The starting design is a nanobody that sits against a largely helical surface of its target, a YlbF family regulator from Clostridiaceae.

Target sequence: MSVQQTARALVRDIKSTKEFAELKRAKADIEKYKDLKEEIERFQRKQMEIFSGNRSKRESERLAAQLDQEFKSFSRNPQVNRFIRAGKNFNNMMSKLYKEINNQLDSELK

Starting nanobody: QVQLQESGGGLVQAGGSLRLSCAASGTIFSSSVFGWYRQAPGKEREFVATITGSGSTKYADSVKGRFTISRDNAKNTVYLQMNSLKPEDTAVYYCAVLDIPPYSIEPAETYWGQGTQVTVSS

Predicted structure:
Amino acid sequence: MSVQQTARALVRDIKSTKEFAELKRAKADIEKYKDLKEEIERFQRKQMEIFSGNRSKRESERLAAQLDQEFKSFSRNPQVNRFIRAGKNFNNMMSKLYKEINNQLDSELK
Amino acid sequence: QVQLQESGGGLVQAGGSLRLSCAASGTIFSSSVFGWYRQAPGKEREFVATITGSGSTKYADSVKGRFTISRDNAKNTVYLQMNSLKPEDTAVYYCAVLDIPPYSIEPAETYWGQGTQVTVSS
Repeated sequence: MSVQQTARALVRDIKSTKEFAELKRAKADIEKYKDLKEEIERFQRKQMEIFSGNRSKRESERLAAQLDQEFKSFSRNPQVNRFIRAGKNFNNMMSKLYKEINNQLDSELK
Repeated sequence: QVQLQESGGGLVQAGGSLRLSCAASGTIFSSSVFGWYRQAPGKEREFVATITGSGSTKYADSVKGRFTISRDNAKNTVYLQMNSLKPEDTAVYYCAVLDIPPYSIEPAETYWGQGTQVTVSS
């Protein structure tokens, strides 16, 4: 069994988890609403633009605070809230997996 | 909590090269975006370069062709190779990360390093 074959098997197992299934459902639910999907994409682009832009520290902090208020506003939407929770659960599961892999490799290579 | 530590700064003559490193401690998502910024005395902090988790890069016009950003996701380290250095590149260079969870829409956290001095003499 090659490393590539084992990796593909791992991905199949990840895709069969309840965390992955809920994330897929929550994402699909959001994508039914074109305006909501576009608002989320705009929010994500704004984060990148603030980070990659030439701005004073004060201006960057002001824009970040404005973006936080936009997030609070659209996060009241039940579909958005569901997606946030599903994302957190899945990312937590994946983070534990990455940590386990890194810990075992680091123990041999440190 | 993420902490960033820059290294590799120093004094170099014009036309020389330096390689900056930024090591991140703590857990950072592979989807996160690293950046380099600089601030010369009496000037505003300015954007130098960013690199995404997928390896896509962006550069300020003033450094394009001379500077190269790269990352090692396994080590949570980002690098800035600076070639053909000019006196106007003299600044404190800061590493930053926008820590983006790969499957979430929550506001991403931004973390900044303490900076490393680069001085280019003529």

Numbering runs sequentially along each chain, without an antibody scheme. All structures here are predicted, and each effect on binding is a computed judgment of the modelled interface, not a measurement.

The binder engages two areas. Its V33, Y37, T50, A96, L98 and T110 gather around target F51, while its framework residue F47 reaches target S52 and N54. Its CDR3 loop stretches across a hydrophobic patch, placing Y103 against target L23 and F90, I105 against target I40, F83 and I84, and P107 against target F43 and F71. Binder E106 forms a salt bridge with target K88, and the backbone of binder A108 hydrogen-bonds to target Q47.

Each step mutates the baseline, the best binder so far, and is compared with it.

Step 1 makes V97I+I105T, and the predicted effect is negative. Position 97 only grazes target F51 with either side chain. T105 still meets target I40 and F83 but loses I84. A smaller side chain bringing a hydroxyl into hydrophobic surroundings is a plausible cause, although the two mutations are not separated.

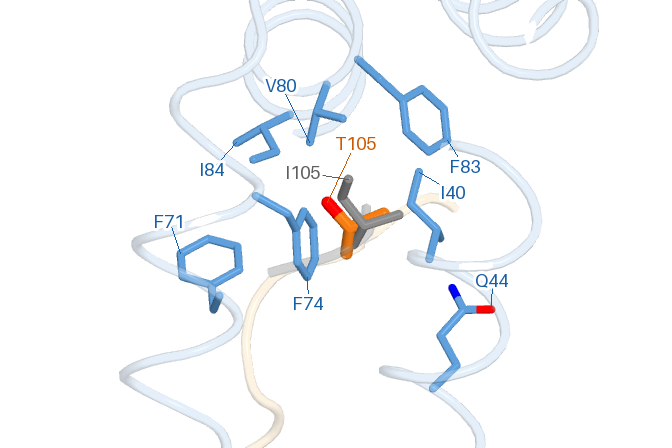
I105T near target I40, F83 and I84, with the old side chain gray, the new one orange and target residues blue. The close-ups each come from a single predicted structure, whose polar contacts are dashed; some don't hold up in repeat predictions, and the text doesn't count them.

In step 2, S104L+T110M has a negative predicted effect. Leucine at 104 only brushes target Q44, and methionine at 110 lies on target F51 as threonine did. The added hydrophobic bulk seems to buy little, while binder F47 loses its backbone hydrogen bond to target N54.

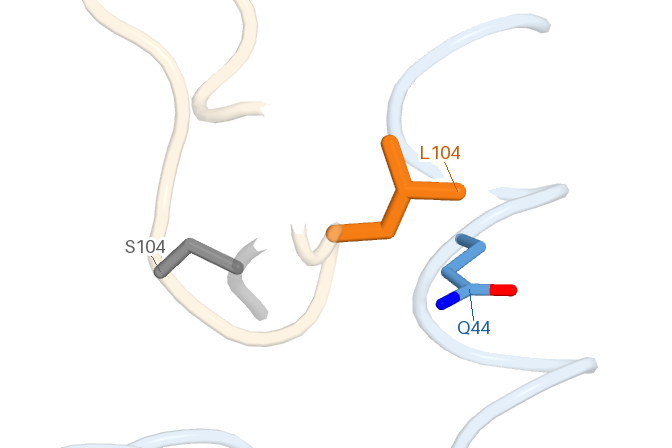
S104L beside target Q44, with the old binder laid onto the new pose.

Step 3 tries V33M+F34Y in CDR1. The predicted effect is positive, and this becomes the baseline. M33 keeps valine's partners, target M48 and F51, and its longer, flexible chain may fit them better. Y34 remains peripheral. Nearby, binder T50 gains a hydrogen bond to target S52 and binder F47 settles against target G53 and N54, so the benefit may be partly indirect.

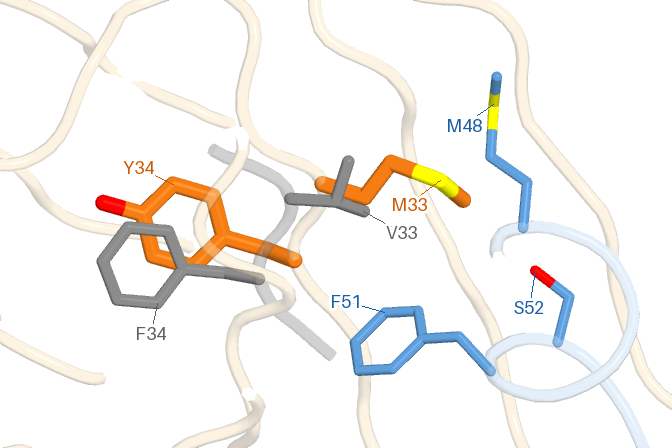
V33M+F34Y with target M48, F51 and S52.

For V97W+L98T+I105W, step 4, the predicted effect is strongly negative. No reliable placement of the binder emerges. Previously L98 lay against target M48 and F51, and I105 against target I40, F83 and I84. Threonine offers less hydrophobic surface and the tryptophans may be too bulky, but blame cannot be assigned.

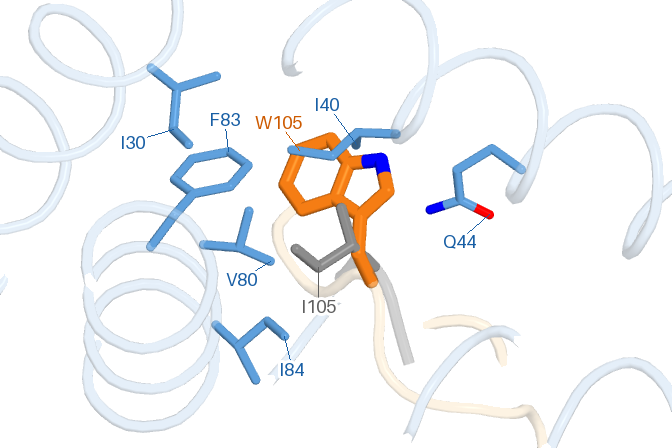
I105W among target I40, Q44, F83 and I84.

Step 5 pairs I105V+A108N, with a negative predicted effect. V105 retains isoleucine's partners and adds target F71, while N108 preserves the backbone hydrogen bond to target Q47. The contacts do not explain the decline.

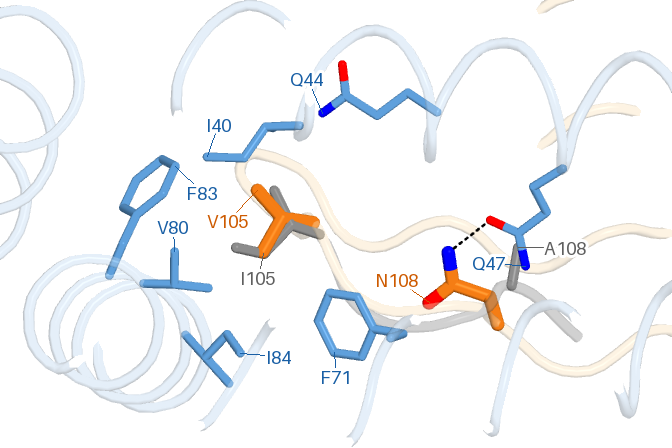
I105V+A108N with target I40, Q47, F71, F83 and I84.

Y103I+T110Y follows in step 6, and its predicted effect is strongly negative. I103 still reaches target L23 and F90 and adds F83, and Y110 stays on target F51. Losses appear elsewhere, including binder L98 against target M48 and the hydrogen bond from binder K58 to the target S52 backbone. Removing one ring and adding another may disturb how the binder is seated.

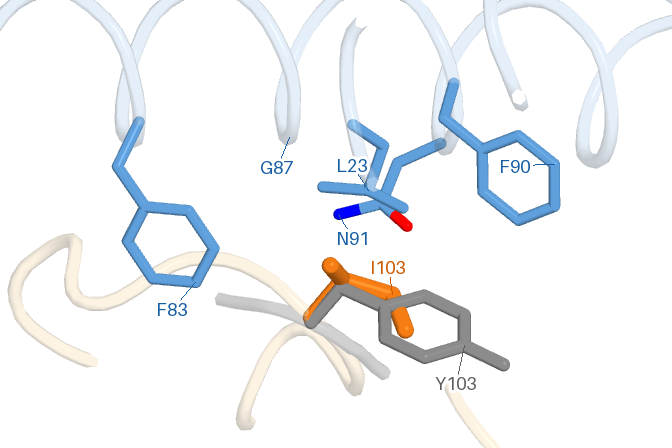
Y103I near target L23, F83 and F90.

Step 7 introduces T50L+I105L+E106P, for a negative predicted effect. Lacking a hydroxyl, L50 gives up the hydrogen bond to target S52, and it also leaves target F51. P106 trades the salt bridge for contact with target F43, Q44 and Q47, and L105 adds target F71. The new packing apparently fails to repay the losses.

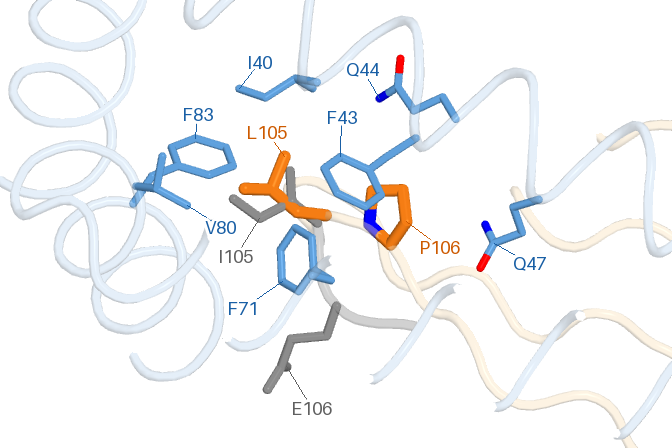
I105L+E106P with target I40, F43, Q44, Q47 and F71.

The predicted effect of step 8, T50N+I105V+P107E, is negative. The binder shifts: N50 leaves target F51 and S52, and binder M33 and Y37 lose their hold on target F51. V105 finds aromatic neighbors, but E107 has no stable partner where proline rested on target F43 and F71. A carboxylate probably suits those rings poorly.

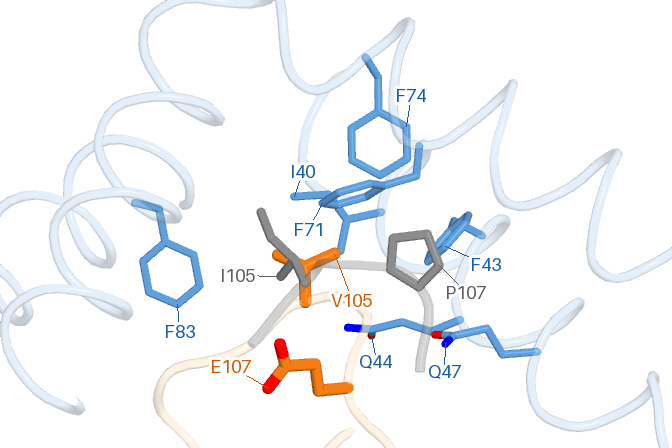
I105V+P107E with target F43, Q44, F71, F74 and F83.

Step 9 combines Y34R+A96D+P107L, and the predicted effect is strongly negative. The variant has no trustworthy bound arrangement. A96 had sat against target F51, so aspartate there could bury a charge, while replacing P107 removes a backbone constraint beside target F43 and F71. Arginine at 34 may contribute too.

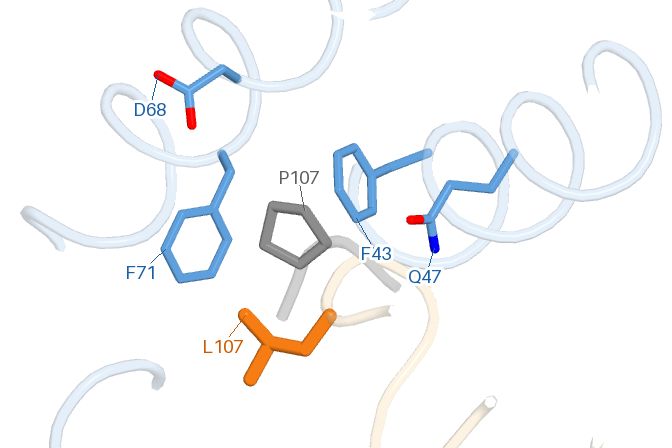
P107L near target F43, Q47 and F71, with the variant laid onto the earlier pose.

With Y103T+I105V+T110D in step 10, the predicted effect is strongly negative. The binder's position is again uncertain, leaving only the old contacts to reason from. Threonine removes the ring that met target L23 and F90, and aspartate puts a charge where T110 touched target F51. Either could undermine hydrophobic packing.

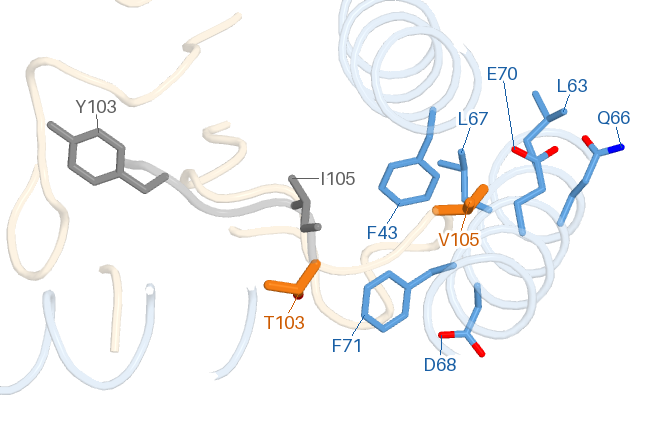
Y103T+I105V near target F43, L67 and F71, with the variant laid onto the earlier pose.

Step 11, Y34F+E106A+A108G, has a roughly neutral predicted effect, so the baseline stays. F34 is as peripheral as tyrosine was. A106 loses the salt bridge to target K88, but both it and G108 hydrogen-bond to target Q47 through their backbones, which needs no particular side chain. The salt bridge therefore looks dispensable.

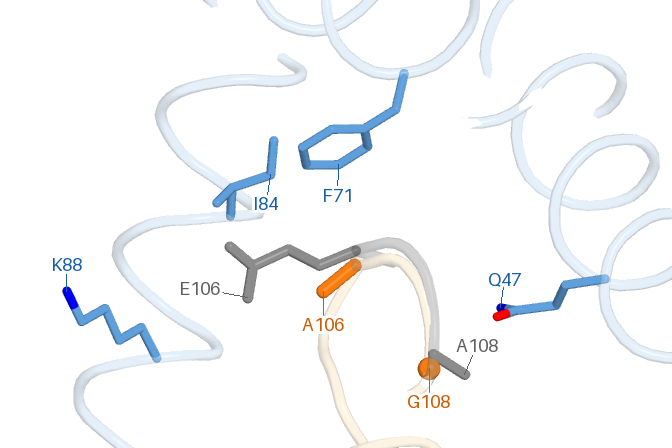
E106A+A108G with target Q47, F71, I84 and K88.

In step 12, G35Q+I105F+T110S gives a strongly negative predicted effect. F105 spreads across more of the hydrophobic patch, and Q35 hydrogen-bonds to the target F51 backbone. However, binder Y37 loses its own bond to that backbone, S110 disengages, and binder F47 lets go of target N54. Glutamine may crowd a space that glycine left open. Local gains must be weighed against the whole interface.

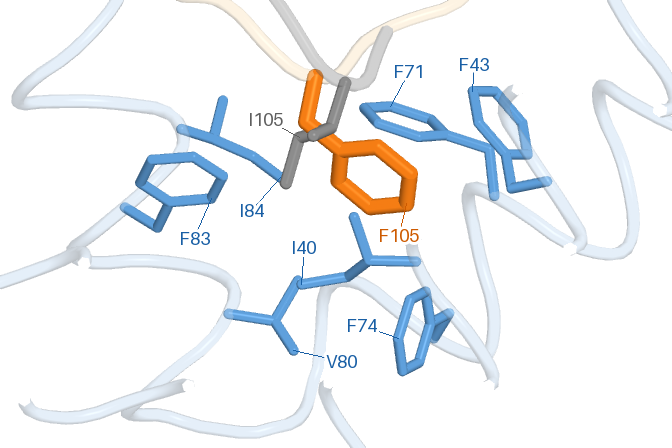
I105F among target I40, F43, F71, F74, V80, F83 and I84.

Step 13 makes L98W+P102A+Y103L, whose predicted effect is strongly negative. No dependable complex is modelled. Tryptophan may overfill the place L98 held beside target M48 and F51, alanine may loosen the loop near target N91, and leucine lacks the ring that lay against target F90.

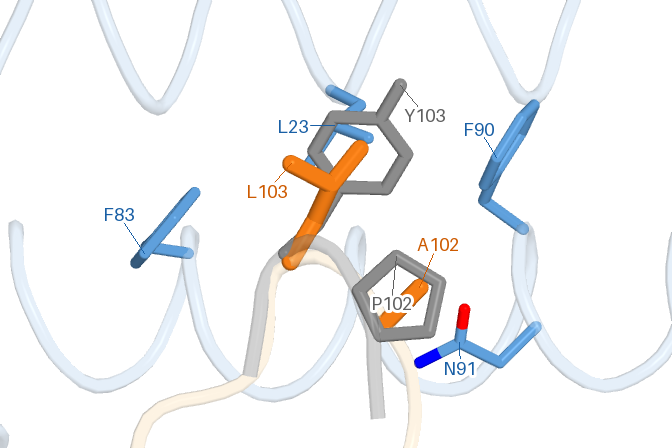
P102A+Y103L with target L23, F83, F90 and N91.

For step 14, E106D+A108Y, the predicted effect is about neutral, and neither mutation is kept. The shorter D106 only skims the surface and forms no salt bridge with target K88. Y108 keeps the backbone bond to target Q47 and also leans on that residue. Once more, glutamate at 106 appears replaceable.

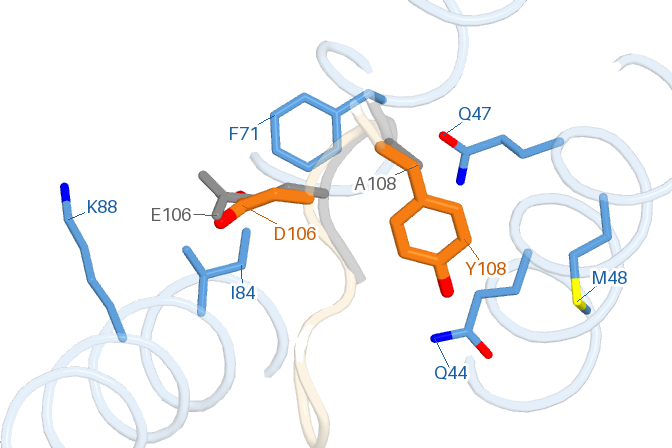
E106D+A108Y with target Q47, F71, I84 and K88.

Step 15 brings S104T+I105V+E106G. The predicted effect is positive, and all three enter the baseline. T104 keeps a backbone bond to target Q44, adds a hydrogen bond to the target I84 backbone and rests on target G87. V105 nestles among target I40, F43, Q44, F74, F83 and I84, while G106 exchanges the salt bridge for a backbone bond to target Q47. Since I105V also appeared in losing variants, its new neighbors may be what lets the loop seat well.

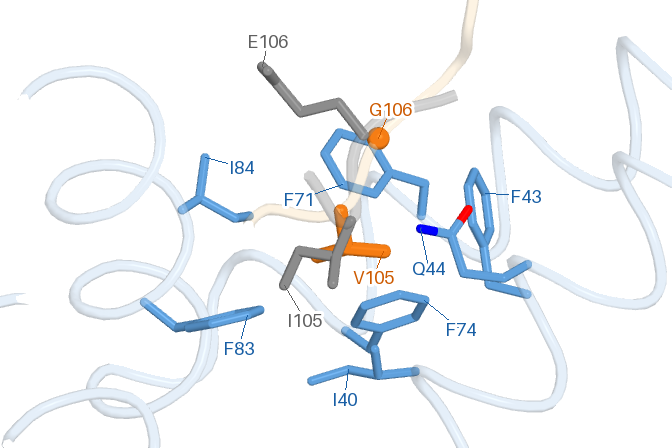
I105V+E106G with target I40, F43, Q44, F74, F83 and I84.

L98A+A108R, in step 16, produces a strongly negative predicted effect. The binder moves. A98 touches target M48 instead of Q47 and F51, R108 loses the backbone bond to target Q47, and binder F47 separates from target S52 and N54. Alanine may be too short to support the F51 site, and arginine may be hard to accommodate.

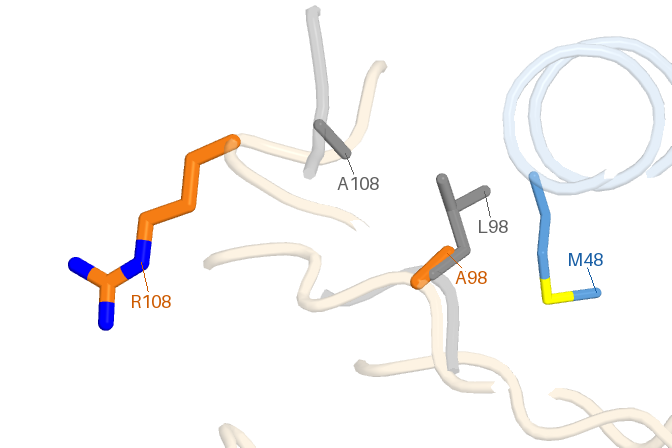
L98A+A108R with target M48, the old binder laid onto the new pose.

Step 17 tests D99K+A108N, and the predicted effect is positive, making this the baseline. N108 hydrogen-bonds to target Q47 in place of alanine's backbone bond and reaches target L67. Binder F29 gains target N91, and binder T104 switches its bond from the backbone of target I84 to that of F83. Position 99 has no lasting target contact before or after, so any benefit from reversing its charge is probably indirect. A108N was also part of step 5, so its value may depend on K99 or the remodelled loop.

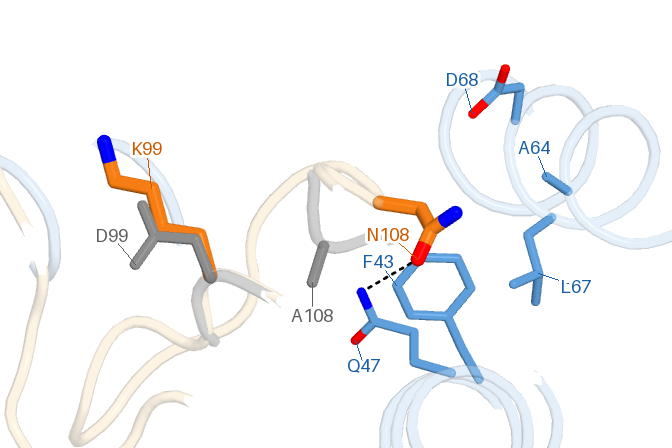
D99K+A108N with target F43, Q47 and L67, the old binder laid onto the new pose.

In step 18, the predicted effect of T104V+V105Y is strongly negative. Valine resembles threonine in shape but has no hydroxyl, and the bond to the target F83 backbone disappears, as does the main-chain bond to target Q44. The binder shifts, and Y105 loses target F43, F74 and I84, suggesting that the ring cannot settle where valine did.

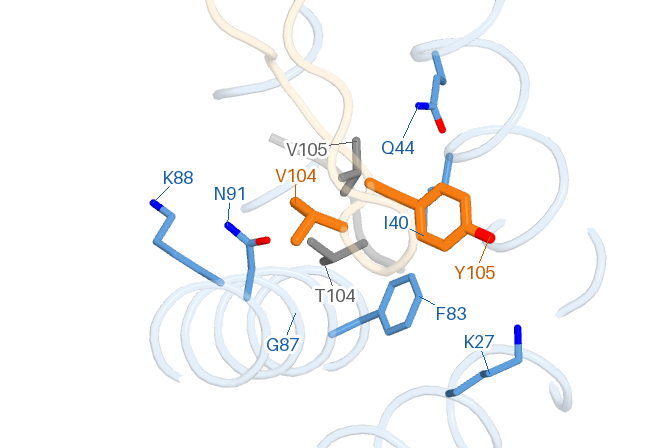
T104V+V105Y with target I40, Q44, F83 and G87.

Step 19 applies K58P+V105D, with a strongly negative predicted effect. The binder cannot be placed with confidence. Proline removes the lysine that bonded to the target S52 backbone, and aspartate would bring a charge among target I40, F43, F74 and F83, where shedding its water is probably costly.

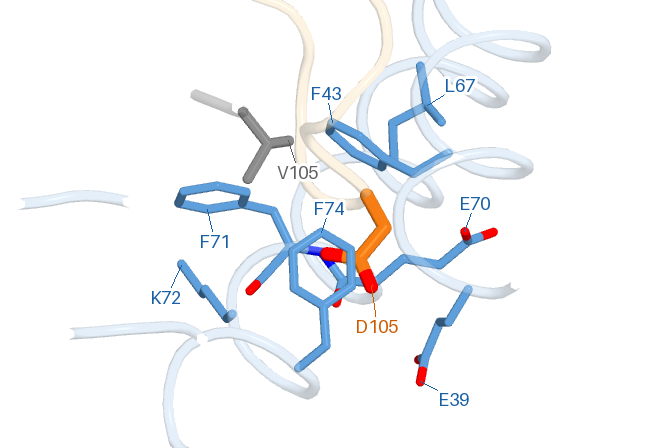
V105D near target F43, F71 and F74, with the variant laid onto the earlier pose.

The best design overall comes from step 17 and carries V33M+F34Y+D99K+S104T+I105V+E106G+A108N. Its predicted binding is far better than that of the start, and its interface is modelled with confidence.

Final nanobody: QVQLQESGGGLVQAGGSLRLSCAASGTIFSSSMYGWYRQAPGKEREFVATITGSGSTKYADSVKGRFTISRDNAKNTVYLQMNSLKPEDTAVYYCAVLKIPPYTVGPNETYWGQGTQVTVSS

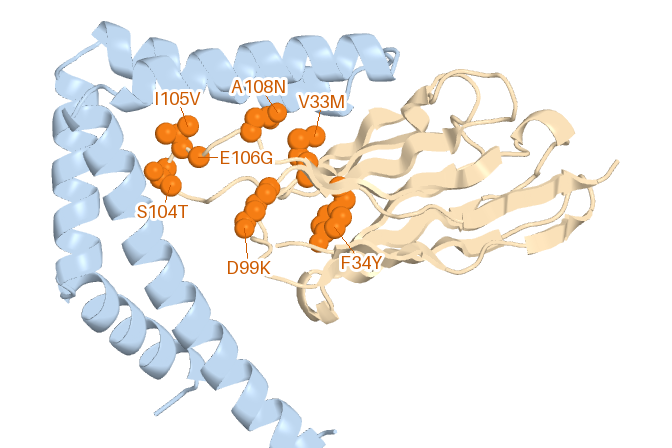
The whole final complex, with the target pale blue, the binder pale orange and side chains that differ from the start as orange spheres.

The predictions favor a binder that holds both hydrophobic areas at once, although preferences at single positions are inferences because the mutations came in groups. Around target M48 and F51, they favor uncharged side chains of small to moderate size: binder M33, A96, L98 and T110, with G35 leaving room. Binder Y37, F47, T50 and K58 secure this area through hydrogen bonds to target F51, S52 and N54.

Across the other patch, they favor an aromatic residue at binder 103, a small hydroxyl-bearing threonine at 104, a compact hydrophobic valine at 105 with glycine beside it, and proline at 107 against target F71. In that loop, asparagine at 108 suits target Q47 when accompanied by K99, and the salt bridge to target K88 appears unnecessary. The changes to avoid are acidic residues at binder 96, 105, 107 or 110, large rings at 105, big changes of size at 98, and loss of the ring at 103 or the hydroxyls at 50 and 104.